A phenylalanine just ahead of a glycine-rich tail is the most distinctive residue of this site on ThiS, a bacterial sulfur carrier protein. The binder is a helical minibinder of 91 residues. All structures and binding effects described here are computed predictions, not experimental findings.

Target sequence: MTSLLDINVNGEKRSVASSVTILHLITAAGLNPESTAVQRNEEIVPRSAYAETILQEGDVIELVRFVGGG

Starting binder: SNENLSEEEKEEIERLKERIDELIEEAGEIIKEIGELRGEELYRELIEENREFAEQVKKRLKNPARGRRALKLYRYYKEELEELLEELRSR

Predicted complex (target, then binder):
């Protein structure tokens, strides 16, 4: 059974399906994963983990765009 | 916006904004050095893009906790840039 989770993204409440990953969240926000930094519950999420990090109820997500490396 | 913020929270947000600005400028110097080592000409545009995006982030800091989270992300990216610069200098 797919349920909805309540999370906080950039200070705003969002409801997402229980199977949504960080990568899904980034792309749904219209952002480029290669130029997006992600913090989940005050821990940095490395880009290599975006596709494997499944959101949980109450997660607090901060996203910023930062261009410069590469 | 400063909706429903105590005076202490407003002061903390302003200090966080100042620190974010410092990190953006420090990262800009690193981006410039990386660009020069790679023979790239567009690093100024990247620096300006980061400044513009950071202004948007600062305008939306609704409370100190969001500011602290944003600051940590900017610090993390600056550290990644520092690592890249060190690698380029050691080649």
């Amino acid at each position: 059974m797919t349920s909805l989770l309540d999370i906080n993204v950039n200070g705003e409440k969002r409801s997402v399906a229980s199977s949504v990953t960080i990568l899904h969240l980034i792309t749904a926000a219209g952002l480029n994963p290669e130029s997006t930094a992600v913090q989940r519950n005050e821990e940095i999420v490395p880009r290599s983990a975006y596709a494997e990090t499944i959101l949980q109820e109450g997660d607090v997500i901060e996203l910023v765009r930062f261009v410069g490396g590469g | 916006s400063n909706e429903n913020l105590s005076e202490e929270e407003k002061e903390e947000i302003e200090r966080l904004k100042e620190r974010i600005d410092e990190l953006i400028e420090e990262a800009g110097e690193i981006i410039k050095e990386i660009g020069e080592l790679r023979g790239e000409e567009l690093y100024r545009e990247l620096i300006e893009e980061n400044r513009e995006f950071a202004e948007q982030v600062k305008k939306r800091l609704k409370n100190p906790a969001r500011g602290r989270r944003a600051l940590k992300l900017y610090r993390y990216y600056k550290e990644e840039l520092e690592e890249l610069l060190e690698e380029l200098r050691s080649r």

That phenylalanine, target Phe66, initially touches all three binder helices. Helix 2 also meets target Val64, Arg65 and Val67, while helix 3 reaches target Gln39, Ile44, Arg47 and Glu62. Each mutant is made from the parent, meaning the best binder so far, and compared with it.

## Mutant 1: Glu49 and Tyr77

Following mutation of glutamate 49 and tyrosine 77 to phenylalanine, the complex is predicted to be more stable. On helix 2, position 49 trades a salt bridge with target Arg65 for packing against target Phe66 and Val67. On helix 3, position 77 keeps target Phe66 but gives up its other contacts, including hydrogen bonds to target Arg47 and the Thr36 backbone.

The binder shifts: its Ile24 and Ala27 leave target Phe66, while its Glu52 and Gln56 engage target Arg65. Nonpolar coverage of the tail plausibly helps, though neither mutation is isolated. Both carry forward.

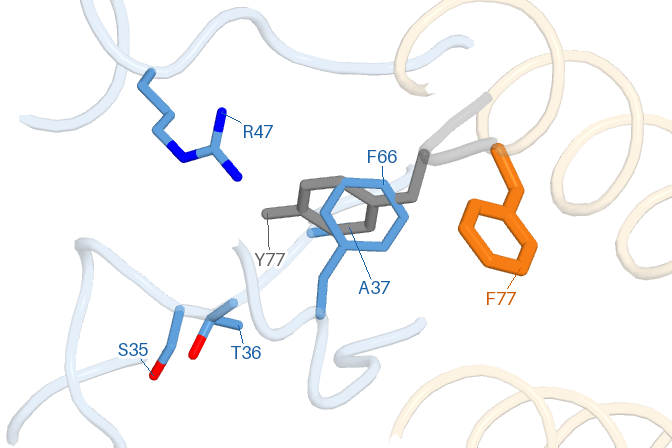
Tyrosine 77 (gray) to phenylalanine (orange), with target Thr36, Ala37, Arg47 and Phe66 in blue. Only one of the repeated predictions is pictured each time, with dashes for its possible hydrogen bonds; the discussion ignores those that don't recur across predictions.

## Mutant 2: Arg38 and Arg68

Computed binding is much weaker for arginine 38 to glutamine with arginine 68 to lysine. No reliable binding arrangement emerges. In the parent, Arg38 on helix 2 has no lasting target contact and Arg68 on helix 3 only grazes target Glu42, so the contacts do not explain the loss. The parent stays.

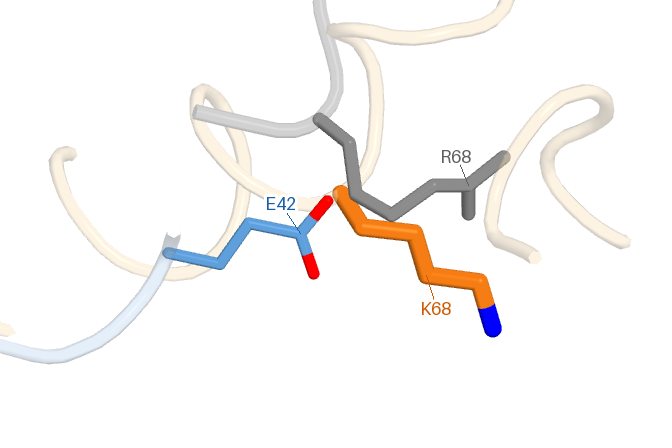
Arginine 68 to lysine, with target Glu42.

## Mutant 3: Arg60

For the arginine 60 to methionine mutant, the modelled interface binds far better. The helix 2 arginine forms a salt bridge with target Glu62 and hydrogen bonds to target Asn10 and the Leu63 backbone. Methionine simply rests against Glu62. A flexible, uncharged chain may cover this spot without the cost of stripping water from a charge. Met60 carries forward.

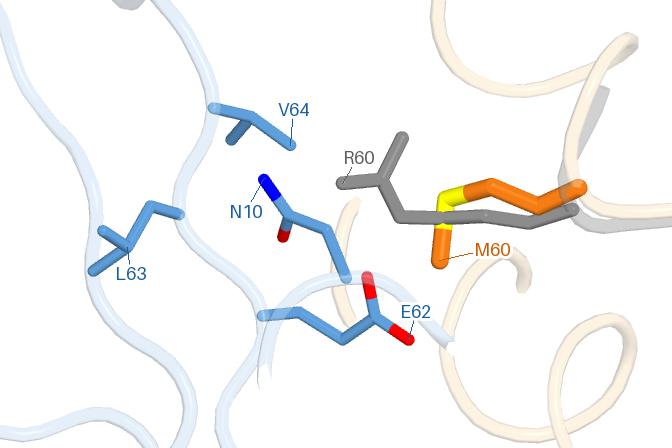
Arginine 60 to methionine, with target Asn10, Glu62, Leu63 and Val64.

## Mutant 4: Ser90

Serine 90 to alanine is expected to leave the binder about as tight as the parent. Neither residue, at the end of helix 3, holds a target contact. A few contacts elsewhere come and go with no evident net effect, and the mutation is not kept.

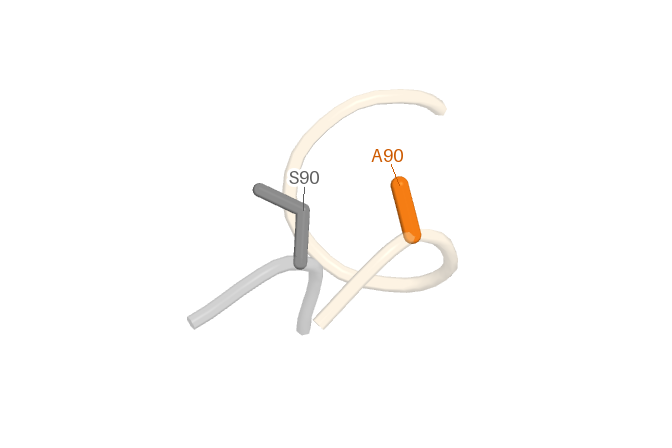
Serine 90 to alanine, with the parent laid onto the new pose and no target residue close enough to draw.

## Mutant 5: Lys59 and Arg89

The mutant combining lysine 59 to glutamate and arginine 89 to lysine is predicted to bind less strongly. These positions, on helices 2 and 3, make no persistent target contact before or after, so contacts offer no explanation. Both mutations are dropped.

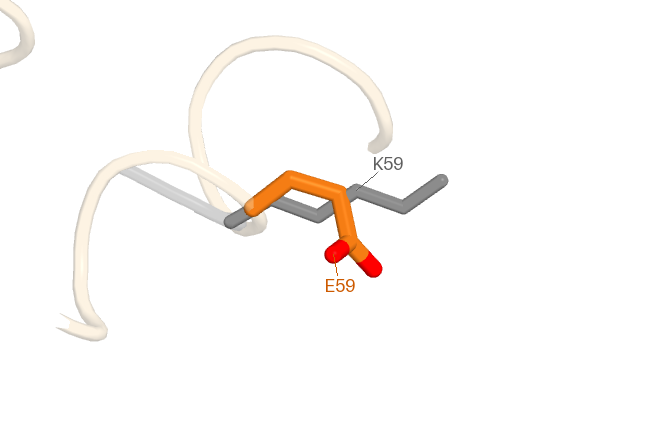
Lysine 59 to glutamate, with no target residue near enough to show.

## Mutant 6: Leu73

The predicted effect of leucine 73 to asparagine is much weaker binding. The parent's leucine, on helix 3, lies against target Gln39 and Val64, whereas the mutant cannot be placed with confidence. A polar amide is probably a poor substitute for hydrocarbon against these strands. Leu73 stays.

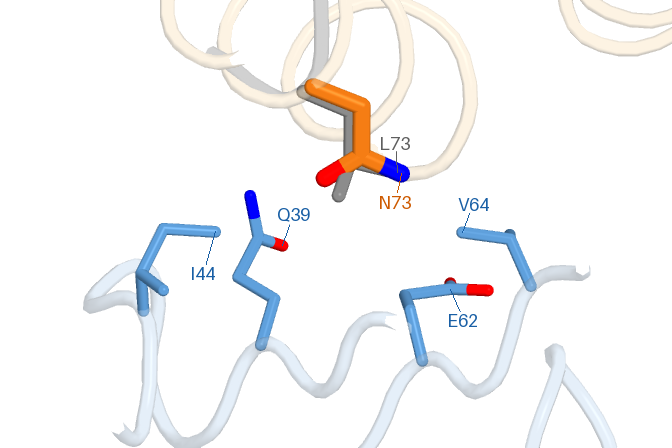
Leucine 73 to asparagine, laid onto the parent's pose, with target Gln39, Ile44, Glu62 and Val64.

## Mutant 7: Phe49

Following phenylalanine 49 to isoleucine, the modelled complex is far less stable. The ring spans target Arg65, Phe66 and Val67, but isoleucine reaches only Val67, and binder Leu73 also loses target Val64. This single mutation suggests that hydrophobicity is not enough, and that the ring's reach and flat shape matter. Phe49 is retained.

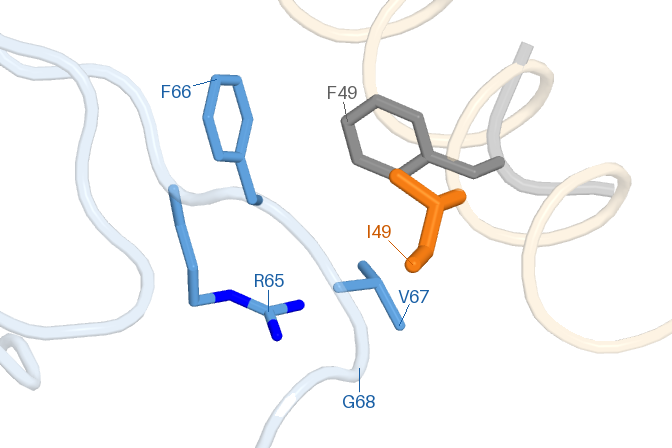
Phenylalanine 49 to isoleucine, with target Arg65, Phe66, Val67 and Gly68.

## Mutant 8: Leu84

Computed binding is essentially unaltered for leucine 84 to glutamate. Neither side chain engages the target from this helix 3 position. Binder Arg69 stops packing against target Glu42, apparently at little cost. The parent is unchanged.

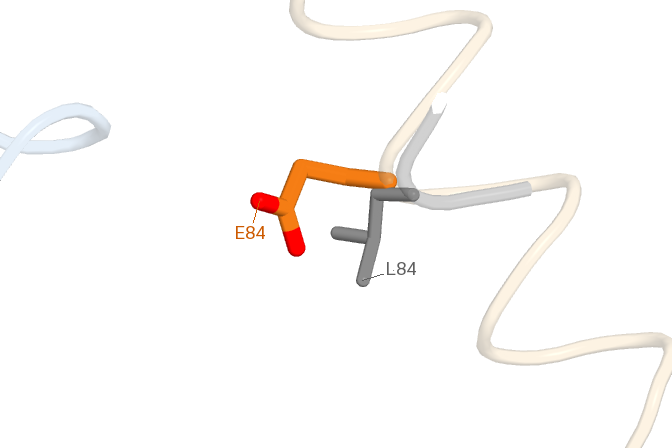
Leucine 84 to glutamate, with no target residue within drawing distance.

## Mutant 9: Phe49 and Met60

With phenylalanine 49 to glutamine and methionine 60 to alanine, the interface is predicted to bind far worse. Glutamine keeps the ring's partners and adds hydrogen bonds to the backbone of target Arg65 and Val67. Alanine, however, falls short of target Glu62, and binder Gln56 loses its own bond to the Arg65 backbone. The new hydrogen bonds seem not to repay the lost nonpolar bulk, though either mutation could be responsible. Neither is kept.

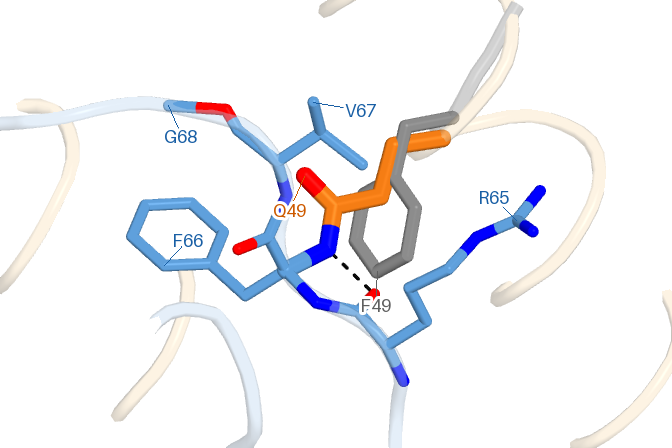
Phenylalanine 49 to glutamine, with the parent laid onto the new pose beside target Arg65, Phe66 and Val67.

## Mutant 10: Phe49 and Arg66

Phenylalanine 49 to isoleucine with arginine 66 to histidine is expected to make a much looser binder. Isoleucine here touches target Arg65 and Phe66 but misses Val67. Binder Arg66, on helix 3, lies against target Asn10 and Gly11 and pairs with Glu62, whereas histidine merely brushes target Val60. Isoleucine alone is already costly, so histidine's share is unclear. The parent stays.

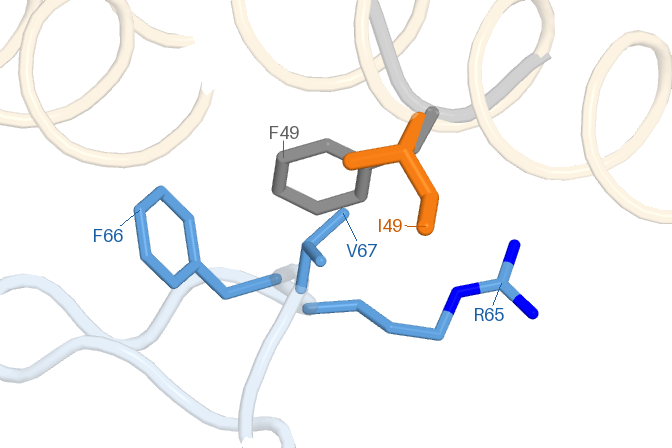
Phenylalanine 49 to isoleucine, with the parent laid onto the new pose beside target Arg65, Phe66 and Val67.

## Mutant 11: Phe49 and Arg66

The mutant carrying phenylalanine 49 to tyrosine and arginine 66 to tyrosine is predicted to bind much less strongly. It has no dependable placement on the target. An added hydroxyl may be unwelcome beside target Phe66 and Val67, or a bulky ring may fit poorly near target Asn10 and Gly11. The effects cannot be separated, and both mutations are dropped.

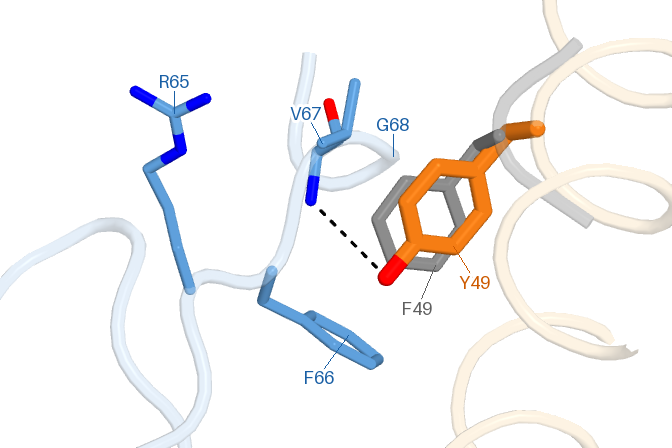
Phenylalanine 49 to tyrosine, with target Arg65, Phe66, Val67 and Gly68.

## Mutant 12: Gln56 and Arg66

The expected effect of glutamine 56 to aspartate with arginine 66 to glycine is far weaker binding. The parent's Gln56, on helix 2, hydrogen-bonds to the backbone of target Arg65, while the mutant yields no trustworthy complex. Aspartate is shorter and cannot donate a side-chain hydrogen bond. Glycine removes the salt bridge to target Glu62 and may loosen helix 3. Either mutation could matter, and neither is kept.

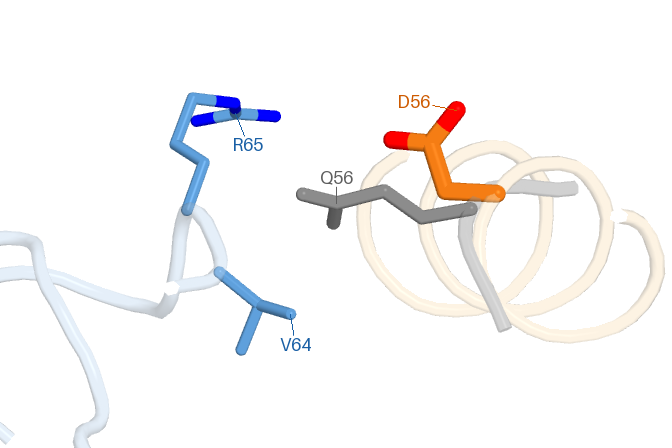
Glutamine 56 to aspartate, laid onto the parent's pose, with target Val64 and Arg65.

## Mutant 13: Glu7 and Arg66

Following glutamate 7 to proline and arginine 66 to alanine, the computed complex is more stable. Position 7, on helix 1, has no regular target contact either way, and alanine gives up target Asn10, Gly11 and Glu62.

The binder shifts: its Leu42 and Glu45 reach target Val67, and its Gln56 hydrogen-bonds to target Glu62. Meanwhile, its Phe49 leaves target Val67 and its Phe53 leaves target Val64 and Phe66. A small, helix-favoring alanine may permit this reseating, but proline could also contribute. Both carry forward.

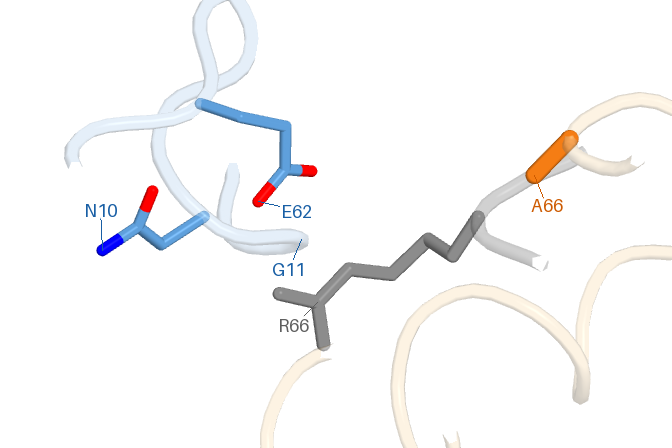
Arginine 66 to alanine, with target Asn10, Gly11 and Glu62.

## Mutant 14: Glu52 and Tyr76

Computed binding is much weaker for glutamate 52 to proline with tyrosine 76 to leucine. In the parent, Glu52 pairs with target Arg65 and Tyr76 covers target Ile44. The mutant's position is uncertain. Proline removes the charge and probably distorts helix 2, while leucine offers helix 3 less packing surface, so both are suspects. The parent stays.

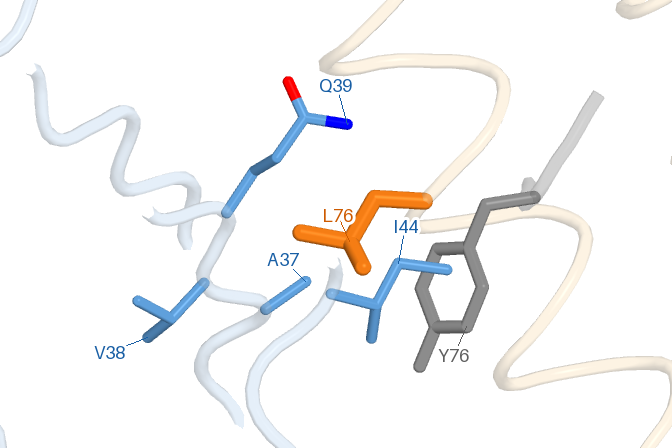
Tyrosine 76 to leucine, with target Ala37, Val38, Gln39 and Ile44.

## Mutant 15: Asn50 and Ala66

With asparagine 50 to leucine and alanine 66 to arginine, the modelled interface binds far worse. The parent's Asn50, on helix 2, has no stable target contact, and leucine only skims target Phe66. Arginine regains target Asn10, Gly11 and Glu62, and the contact changes of mutant 13 reverse. This fits arginine favoring the earlier seating, although leucine may carry its own cost. Neither is kept.

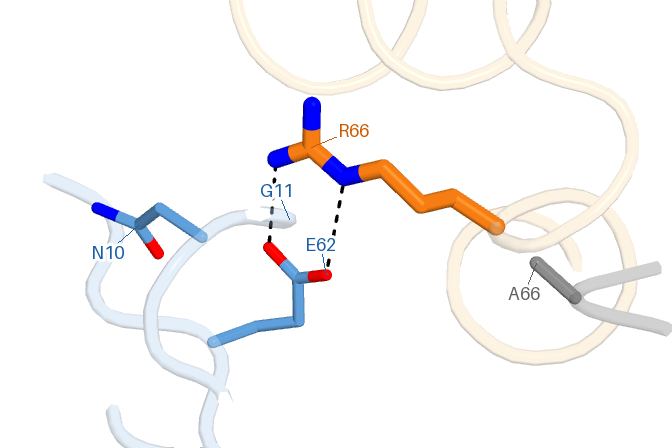
Alanine 66 to arginine, with target Asn10, Gly11 and Glu62.

## Mutant 16: Glu52 and Glu80

Glutamate 52 to serine with glutamate 80 to glutamine is predicted to make the binder much looser. Serine loses the salt bridge to target Arg65, while position 80 on helix 3 still meets target Phe66. Binder Leu42 and Glu45 release target Val67, and binder Leu81 leaves target Phe66. The missing salt bridge is a plausible cause, but it is not tested alone. Both mutations are dropped.

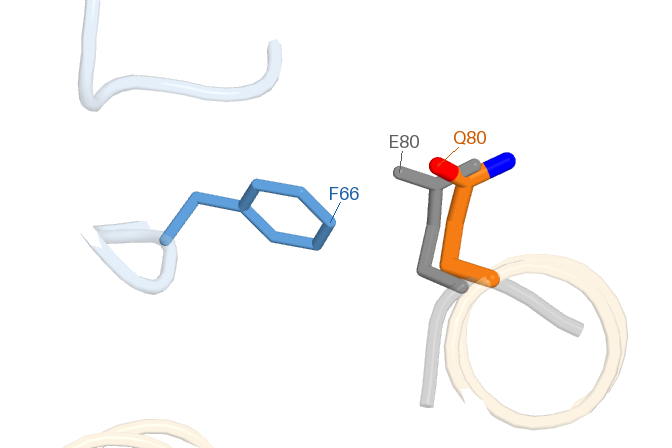
Glutamate 80 to glutamine, with target Phe66.

## The resulting design

The best design overall is mutant 13. Relative to the start, it carries glutamate 7 to proline, glutamate 49 to phenylalanine, arginine 60 to methionine, arginine 66 to alanine and tyrosine 77 to phenylalanine. It is predicted to bind far better than the starting binder, and its interface is modelled with confidence.

Final binder: SNENLSPEEKEEIERLKERIDELIEEAGEIIKEIGELRGEELYRELIEFNREFAEQVKKMLKNPAAGRRALKLYRYFKEELEELLEELRSR

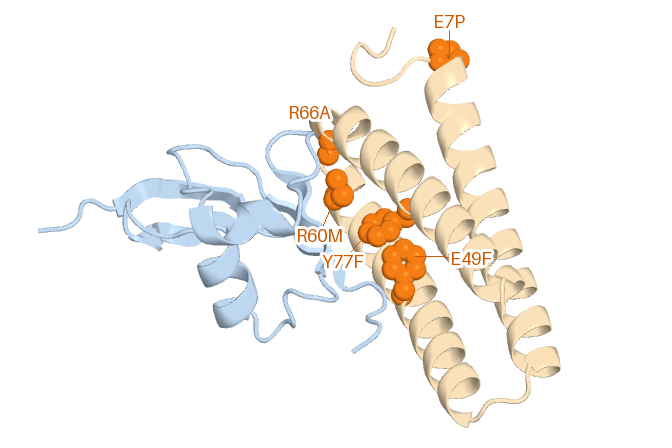
The whole final complex, with the target pale blue, the binder pale orange and side chains that differ from the start as orange spheres.

## What ThiS wants from a binder

The predictions favor nonpolar coverage of the target's strands and tail by helices 2 and 3. Binder Phe49, Phe77, Glu80 and Leu81 gather around target Phe66, while binder Leu42, Glu45 and Leu46 cover target Val67. The firmest evidence comes from single mutations, which favor phenylalanine over isoleucine at binder position 49, methionine over arginine at 60, and leucine over asparagine at 73.

Paired mutations more tentatively favor an acidic side chain at binder position 52 facing target Arg65, glutamine at 56 for hydrogen bonding, alanine at 66, and an aromatic ring at 76 over target Ile44. Binder Glu48, Arg69 and Lys72 form salt bridges with target Arg65, Glu62 and Glu42, respectively, but are untested.

The predictions argue against giving up the ring at binder position 49 or making 73 polar, and they give reason for caution with proline or glycine within the contacting helices. They also argue against choosing side chains for polar contacts alone, since predicted binding at this site can improve even as hydrogen bonds and salt bridges disappear.